The target is a SAM-dependent methyltransferase from Lactobacillales, related to tRNA (uracil-5-)-methyltransferase, and may be one domain of it: MDISGDEDLIDAYCGVGTIGFAFAKKVKSVRGMDIIPEAIEDAKANAKRMGLSNTHYEAGKAEEIIPKWYQEGYRADALVVDPPRTGLDEKLLKTILDYKPAKMVYVSCNVSTLARDLVELSKAYKVEYIQSVDMFPHTARTEAVVKLSKK

The starting binder is a nanobody, numbered sequentially along its chain: DVQLVESGGGLVQPGGSLRLSCAASGRTSSIKFSGWFRQAPGKAREFVVAITRGGLTVDAVSLEGRFTISRDNAKNTVYLQINSLRPEDTAVYYCASTFRSGIRIGEIQEAMDYWGQGTLVTVSS

Modelled complex:
């Protein structure tokens, strides 16, 4: 993932914060959200244990929280999504196309739903980079990582 | 190492269809990306379409979905289906592959480790 260090990053479907933590010391800020409140409490505890001061976490739906943060003046330079096997929620996908963060990373556990979502994302984004993940004989859940940039 | 052999080229009429094949041999289990490129007379070689080991495809936007890549793992073969052929599709078509697990799409031609010799597709004008 190409980052400059000045990015405000949103980690959607953040769970306990693992993906966002990997970037936290390399970006200006990280904000994460997940619908599971207990996962968010774990993410906050993990951030404190790691000494991170540039993180913020909220429980809630990404398609509701992203517009809220934009109205508060927090505009993501990068968005990371790690959706379930069913892919991006339709409402979240619409939110992404409406607000158009400059960069996006899609971490996928299902290349079929990734391909479906990329058709819609291609309306505003181009694919810059693909990481193929090699899984044998029992695959890890991640099958591909795709980096996108706004057209 | 990997050997790639293209086949299926030939002379076709505009509006027709053609399926190209790329048979791979050697260390085929290490291939992470396979793709098709083409070089029209007097032009630079250009990216057409690629497929990952897991089946994710990416194509050049300008080709309007007329080009479909697919893969038969049992035969170690990658296919290119070309539909609605136009005279400007006349080119030598090359199969290529790489062991690299990550590729920048703007550098995809440079990322390929192995190349076939090409198969000529001629669309009559």
């Amino acid at each position: 993932m190409d980052i400059s260090g000045d990015e405000d990053l949103i980690d959607a479907y953040c769970g306990v914060g693992t993906i966002g933590f990997a970037f936290a010391k390399k970006v200006k800020s990280v904000r994460g959200m997940d619908i599971i409140p207990e996962a968010i409490e774990d993410a906050k505890a993990n951030a404190k244990r790691m000494g991170l001061s540039n993180t913020h976490y909220e429980a809630g739906k990404a398609e509701e929280i992203i517009p809220k943060w934009y109205q508060e003046g927090y505009r993501a330079d990068a968005l990371v999504v790690d959706p379930p096997r069913t892919g991006l929620d339709e409402k979240l996908l619409k939110t992404i196309l409406d607000y158009k963060p400059a960069k996006m990373v899609y971490v996928s556990c299902n290349v079929s739903t990734l391909a479906r979502d990329l058709v819609e994302l291609s309306k505003a984004y181009k694919v810059e980079y693909i990481q193929s993940v090699d899984m044998f004989p029992h695959t890890a859940r991640t099958e591909a990582v795709v980096k996108l940039s706004k057209k | 190492d990997v050997q790639l052999v293209e086949s299926g080229g030939g002379l076709v009429q505009p509006g027709g269809s053609l399926r190209l094949s790329c048979a791979a041999s050697g260390r085929t289990s290490s291939i992470k990306f396979s793709g098709w490129f083409r070089q029209a007379p007097g032009k630079a070689r250009e990216f057409v379409v690629a497929i990952t080991r897991g089946g994710l495809t990416v194509d050049a936007v300008s080709l309007e979905g007329r080009f479909t890549i697919s893969r038969d793992n049992a035969k170690n073969t990658v296919y290119l289906q070309i539909n609605s052929l136009r005279p400007e599709d006349t080119a030598v078509y090359y199969c290529a592959s790489t062991f690299r697990s990550g590729i920048r799409i703007g550098e995809i031609q440079e990322a390929m480790d192995y190349w076939g010799q090409g198969t000529l597709v001629t669309v009559s004008s």

The site combines a helical patch (Val111, Leu114, Ala115, Leu118), a strand from Val127 to Ser132, further strand residues (Glu143, Ala144, Val146, Lys147) and the loop residues Asp2 and Asp134. The binder's CDR3 loop runs along the Val127–Ser132 strand, CDR2 reaches the helix, and CDR1 lies near Ser132 and Asp134.

All structures here, and all verdicts on binding, come from computation rather than measurement. Each step substitutes binder residues in the working design, the best so far, and is compared with it.

## Step 1

Is changing arginine 104 to lysine and isoleucine 105 to phenylalanine, both in CDR3, predicted to raise, lower or preserve binding?

Result: Lower it. Arg104 originally forms a salt bridge with the target's Asp2 and rests on Tyr129, while Ile105 lies against Val127, Glu128 and Ile130. The variant cannot be placed reliably on the target. A rigid ring may fit poorly at 105, but the two effects cannot be separated. Neither substitution is kept.

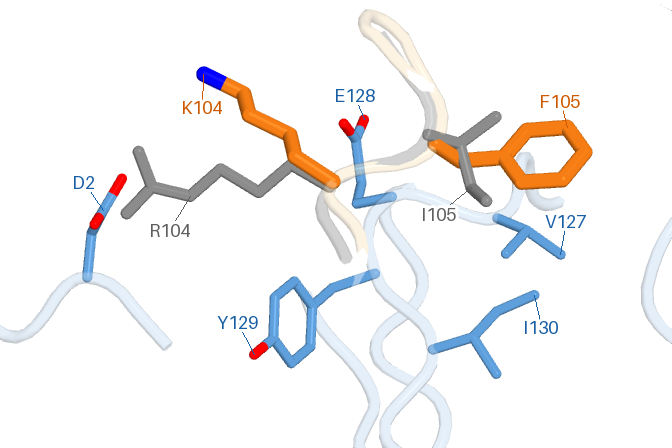
Arginine 104 to lysine and isoleucine 105 to phenylalanine, with old side chains gray, new ones orange, and the target's Asp2 and Val127–Ile130 blue. Only one of the repeated predictions is pictured each time, with dashes for its possible hydrogen bonds; the text goes by what most predictions agree on, which may be fewer bonds.

## Step 2

Does threonine 52 to isoleucine, in CDR2, leave predicted binding unchanged?

Result: Yes, about unchanged. Thr52 only grazes the target's Ile130 and Ser132, whereas the nonpolar isoleucine packs against Ile130. The binder's Leu56 trades Val111 for Leu118, and its Arg53 loses a salt bridge to Asp134, so gains and losses may cancel. The starting sequence remains the working design.

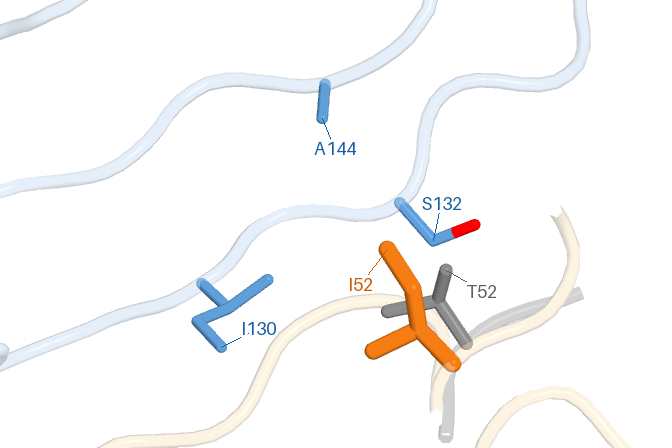
Threonine 52 to isoleucine, with the target's Ile130, Ser132 and Ala144.

## Step 3

How do glycine 54 to alanine in CDR2 and arginine 104 to tyrosine in CDR3 affect the computed favourability of binding?

Result: It goes up. Alanine's methyl group settles against the target's Val111, which glycine hardly reaches. Tyr104 gives up the salt bridge to Asp2 but stays against Tyr129, a suitable partner for an aromatic ring. Either change could supply the gain, and both enter the working design.

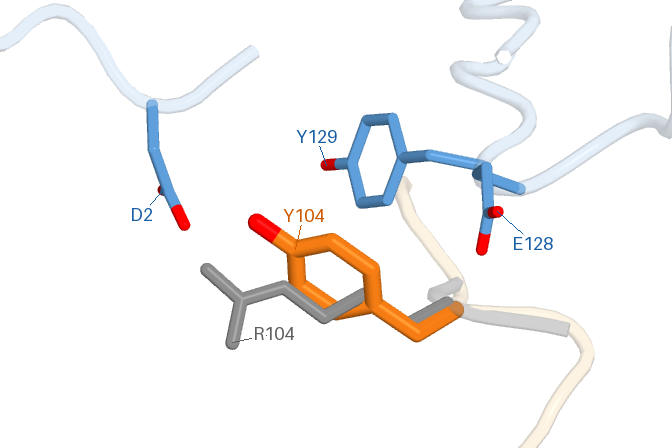
Arginine 104 to tyrosine, with the target's Asp2, Glu128 and Tyr129.

## Step 4

Which way does predicted affinity move with threonine 52 to arginine and arginine 53 to lysine, both in CDR2?

Result: Sharply downward. Thr52 and Arg53 only skim the target's Ile130 and Ser132, respectively, yet replacing them leaves no dependable model of the complex. A long, charged arginine may be hard to accommodate beside nonpolar Ile130, though it is not tested alone. Both substitutions are dropped.

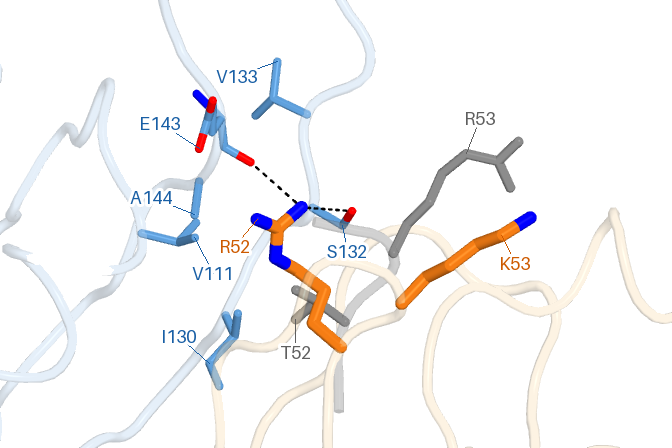
Threonine 52 to arginine and arginine 53 to lysine, with target residues including Val111, Ile130, Ser132 and Glu143.

## Step 5

Are tyrosine 104 to valine and isoleucine 105 to leucine, in CDR3, together positive, negative or null for predicted affinity?

Result: Null, most likely. Valine still rests on the target's Tyr129. Leucine keeps the packing on Val127 and Ile130 and the backbone hydrogen bond with Glu128, though it no longer packs on Glu128. Elsewhere, the binder's Lys32 shifts from Asp134 to Ser132, and Ala54 reaches Glu143. A ring at 104 seems dispensable, but the working design stays as it is.

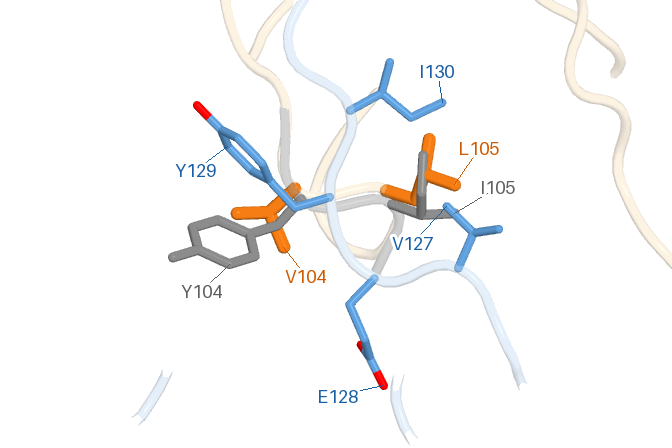
Tyrosine 104 to valine and isoleucine 105 to leucine, with the target's Val127–Ile130.

## Step 6

Do threonine 52 to phenylalanine in CDR2 and isoleucine 103 to phenylalanine in CDR3 sacrifice predicted binding strength?

Result: Yes, strength is sacrificed. Phe52 packs against the target's Ile130, and Phe103 retains the backbone hydrogen bond to that residue. However, the binder's Val58 loses its hold on Ile130, suggesting that the added bulk crowds this area. Neither ring can be blamed alone, and neither is kept.

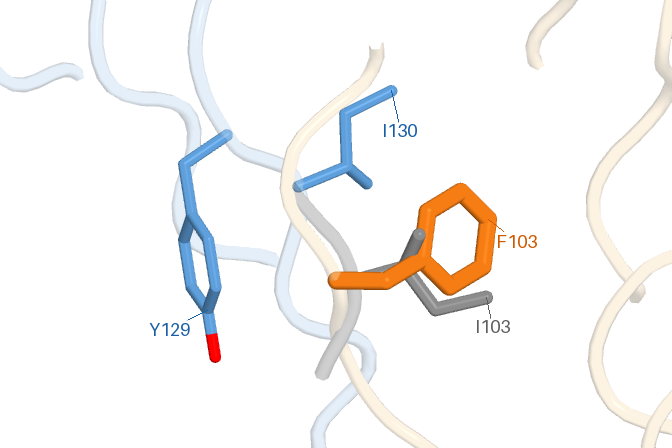
Isoleucine 103 to phenylalanine, with the target's Tyr129 and Ile130.

## Step 7

Would phenylalanine 33 to isoleucine in CDR1, with glycine 102 to asparagine in CDR3, raise, lower or preserve modelled binding?

Result: Lower it. Phe33 covers the target's Ile130 and Ser132, but isoleucine reaches only Ile130. Unlike glycine, Asn102 packs on Tyr129 and Gln131 and hydrogen-bonds to Tyr129. The binder's Val58 gains Val127, while Leu56 loses Ala115 and Ile130 and Lys32 leaves Asp134. The losses appear to outweigh the gains, and the pair is discarded.

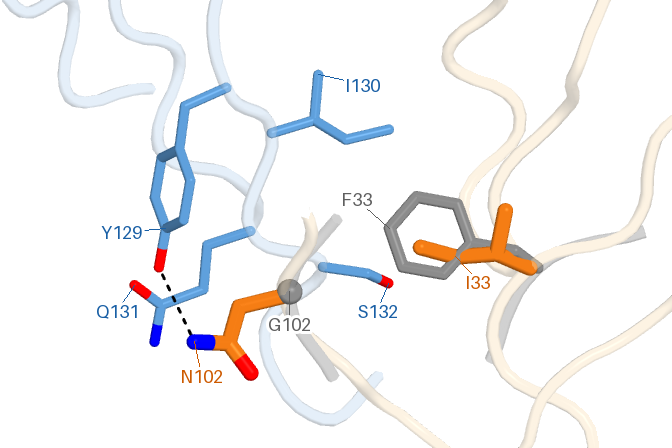
Phenylalanine 33 to isoleucine and glycine 102 to asparagine, with the target's Tyr129–Ser132.

## Step 8

Do arginine 53 to lysine in CDR2 and glycine 102 to proline in CDR3 leave computed binding unchanged?

Result: No, it goes down. Lys53, like arginine, makes only glancing contact. Pro102 presses against the target's Tyr129 and Gln131, while the binder's Ser101 loses its hydrogen bonds to Gln131 and its backbone pairing with Ser132, forming a side-chain bond to Ser132's backbone instead. Proline's constrained backbone may distort the loop. Neither change is kept.

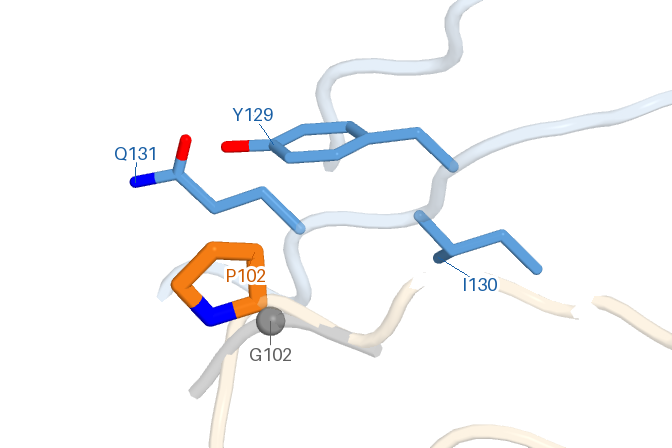
Glycine 102 to proline, with the target's Tyr129, Ile130 and Gln131.

## Step 9

What happens to the predicted favourability of binding with lysine 32 to arginine in CDR1 and isoleucine 103 to alanine in CDR3?

Result: It falls steeply. In the working design, Lys32 forms a salt bridge with the target's Asp134, and Ile103 pairs with the backbone of Ile130. The variant has no reliable bound arrangement. Arginine keeps the charge and alanine could keep the backbone bond, so these contacts do not explain the drop. Both changes are rejected.

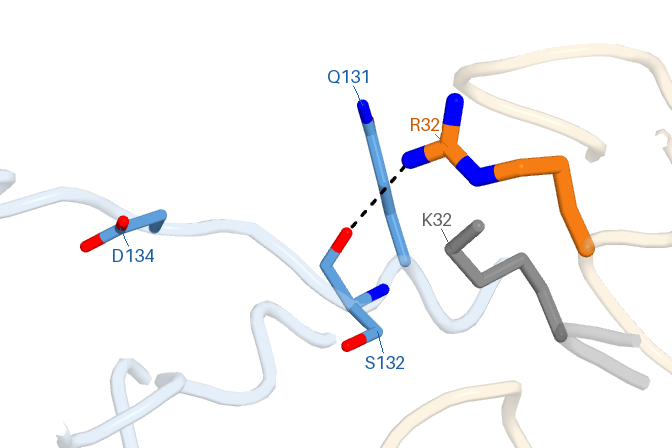
Lysine 32 to arginine, with the target's Gln131, Ser132 and Asp134.

## Step 10

In which direction do phenylalanine 33 to tyrosine in CDR1 and glycine 102 to leucine in CDR3 move expected affinity?

Result: Downward. Tyr33 preserves the packing on the target's Ile130 and Ser132 and adds hydrogen bonds to their backbone. Leu102 lies against Tyr129 and Gln131, but the backbone of the binder's Ser101 loses its bond to Gln131. New polar contacts may not repay the cost of shedding water, or leucine may strain the loop. The working design is retained.

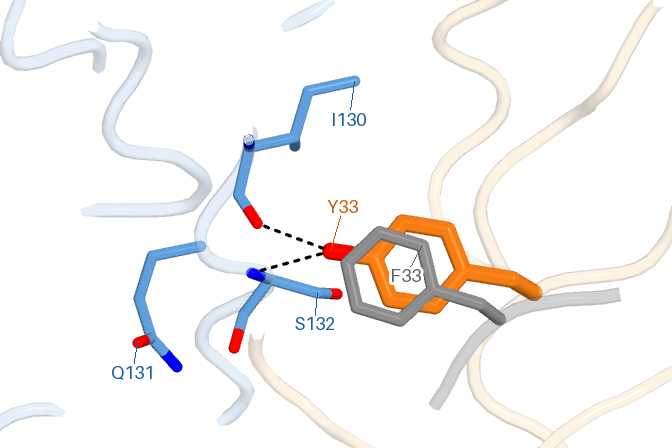
Phenylalanine 33 to tyrosine, with the target's Ile130, Gln131 and Ser132.

## Step 11

Is serine 101 to threonine, in CDR3, positive, negative or null for modelled affinity?

Result: Null, most likely. Threonine keeps a hydroxyl group and reproduces serine's hydrogen bonds with the target's Gln131 and Ser132. Its extra methyl group finds no new partner, and serine stays.

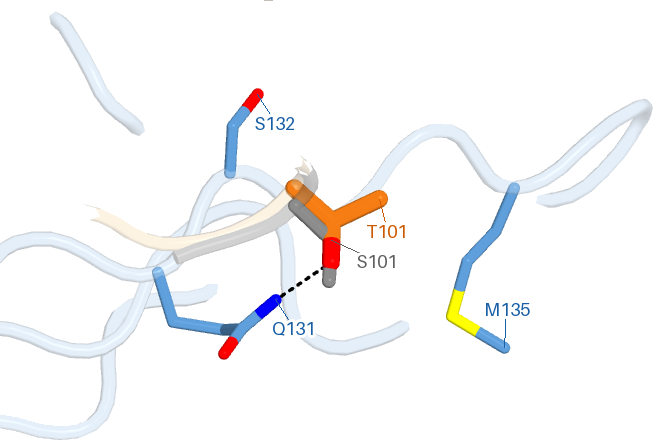
Serine 101 to threonine, with the target's Gln131, Ser132 and Met135.

## Step 12

Does leucine 56 to isoleucine, in CDR2, cost predicted binding strength?

Result: No, strength is roughly preserved. Isoleucine keeps leucine's contacts with the target's Val111 and Leu114 but loses Ala115 and Ile130. Covering part of the nonpolar helical patch may be enough. With no gain, Leu56 remains.

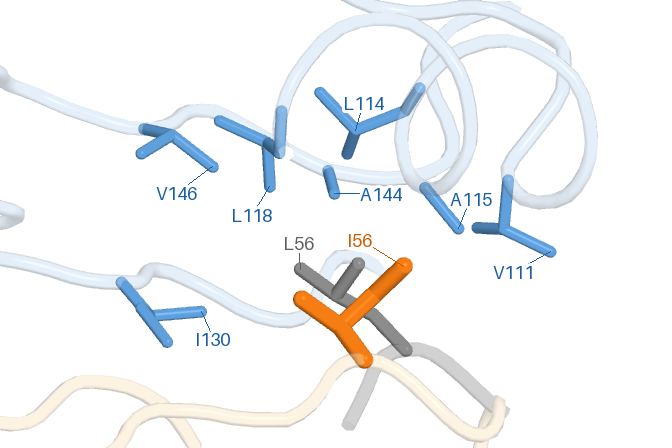
Leucine 56 to isoleucine, with target residues including Val111, Leu114, Ala115 and Ile130.

## Step 13

Is glycine 102 to asparagine in CDR3, on its own, expected to raise, lower or preserve binding?

Result: Lower it. Asparagine again hydrogen-bonds to the target's Tyr129 and packs on Tyr129 and Gln131. The binder's Ser101 loses its bonds to Gln131, and Lys32 stops packing on Asp134. This isolates Asn102 as unfavourable, perhaps because the loop fits best with little bulk here, and it could account for step 7 without Ile33. Glycine stays.

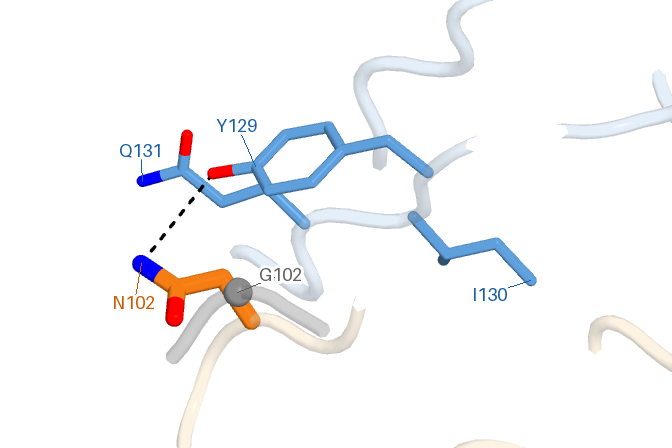
Glycine 102 to asparagine, with the target's Tyr129, Ile130 and Gln131.

## Step 14

Do glycine 102 to serine and tyrosine 104 to tryptophan, both in CDR3, leave modelled binding unchanged?

Result: Yes, essentially unchanged. Ser102 makes the same contacts as asparagine, and the binder's Ser101 again loses its bonds to the target's Gln131. Tryptophan's broader ring extends beyond Tyr129 to Glu128 and Lys147. The smaller serine may be tolerated, or tryptophan may offset its cost. Neither is adopted.

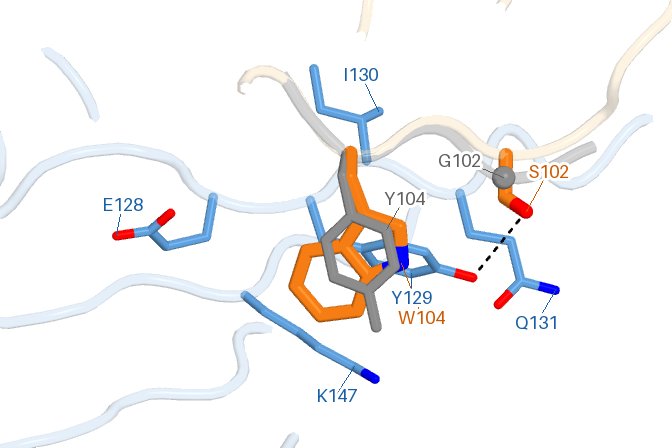
Glycine 102 to serine and tyrosine 104 to tryptophan, with the target's Glu128–Gln131 and Lys147.

## Step 15

With Ala54 and Tyr104 in place, how does threonine 52 to isoleucine, in CDR2, affect the computed favourability of binding?

Result: It goes up. Threonine only brushes the target's Ile130, while isoleucine now packs against Ser132. The same substitution is neutral in step 2, so its value seems to depend on the surrounding sequence, perhaps because nearby Ala54 alters how the loop sits. Ile52 joins the working design.

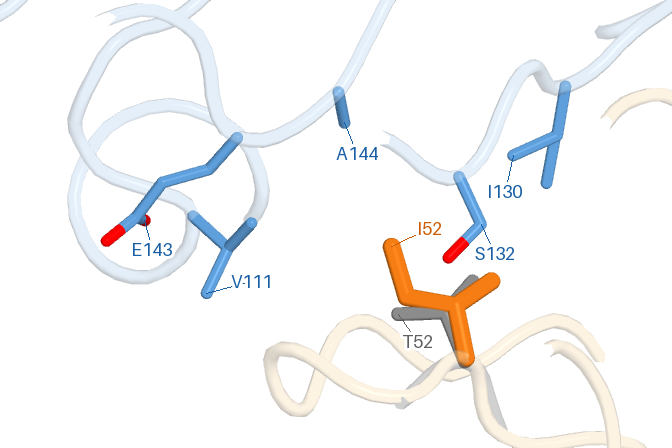
Threonine 52 to isoleucine, with target residues including Val111, Ile130 and Ser132.

## Step 16

Which way does predicted affinity move with valine 58 to phenylalanine in CDR2 and glycine 106 to serine in CDR3?

Result: Upward. Phe58 packs on the target's Ile130 as valine does, but offers a broader nonpolar face. Neither glycine nor serine at 106 makes lasting contact, so any effect there is probably indirect. The backbone of the binder's Arg53 gains a hydrogen bond to Ser132, while Ser101 loses its bonds to Gln131, which therefore seem dispensable. Credit cannot be divided, and both substitutions are kept.

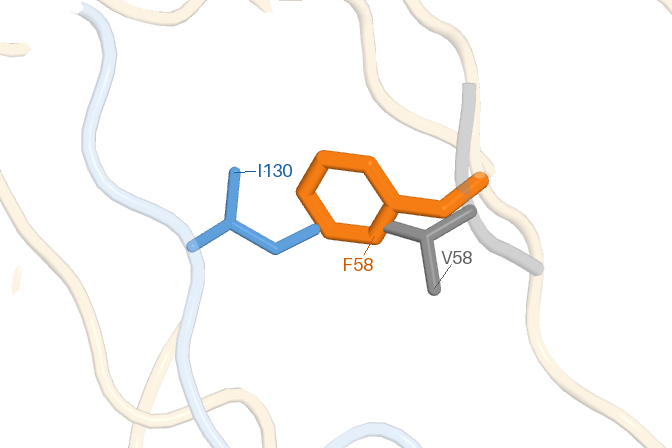
Valine 58 to phenylalanine, with the target's Ile130.

## The final design

The best design overall carries Ile52, Ala54, Phe58, Tyr104 and Ser106: DVQLVESGGGLVQPGGSLRLSCAASGRTSSIKFSGWFRQAPGKAREFVVAIIRAGLTFDAVSLEGRFTISRDNAKNTVYLQINSLRPEDTAVYYCASTFRSGIYISEIQEAMDYWGQGTLVTVSS

It is predicted to bind far better than the starting nanobody, and its interface is modelled with confidence.

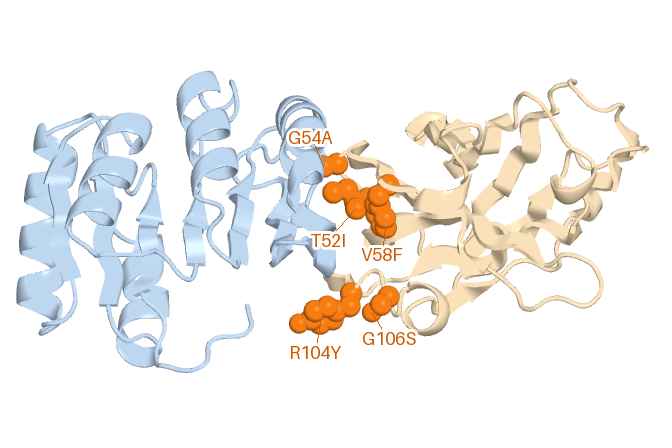
The final complex, with the target pale blue, the binder pale orange, and side chains that differ from the start as orange spheres.

## What this target wants

The predictions favour a binder that pairs with the target's strand and surrounds Ile130 with nonpolar side chains. The backbones of binder residues 101, 103 and 105 bond to Ser132, Ile130 and Glu128, respectively, and those of Lys32 and Arg53 also bond to Ser132. The binder's Phe33, Leu56, Phe58 and Ile105 cover Ile130, and Ile52 rests on Ser132. Against the helix, a small alanine at 54 and leucine or isoleucine at 56 are favoured.

Binder position 101 accepts serine or threonine, and 105 appears to accept leucine. Position 104 can meet the target's Tyr129 with tyrosine, valine or tryptophan, without a salt bridge to Asp2.

Position 102 is best left as glycine: asparagine lowers predicted binding by itself, and only serine, paired with Trp104, breaks even. The predictions also discourage combinations containing arginine at 32, arginine or phenylalanine at 52, lysine at 53 or 104, isoleucine or tyrosine at 33, alanine or phenylalanine at 103, or phenylalanine at 105, although none of these is tested alone.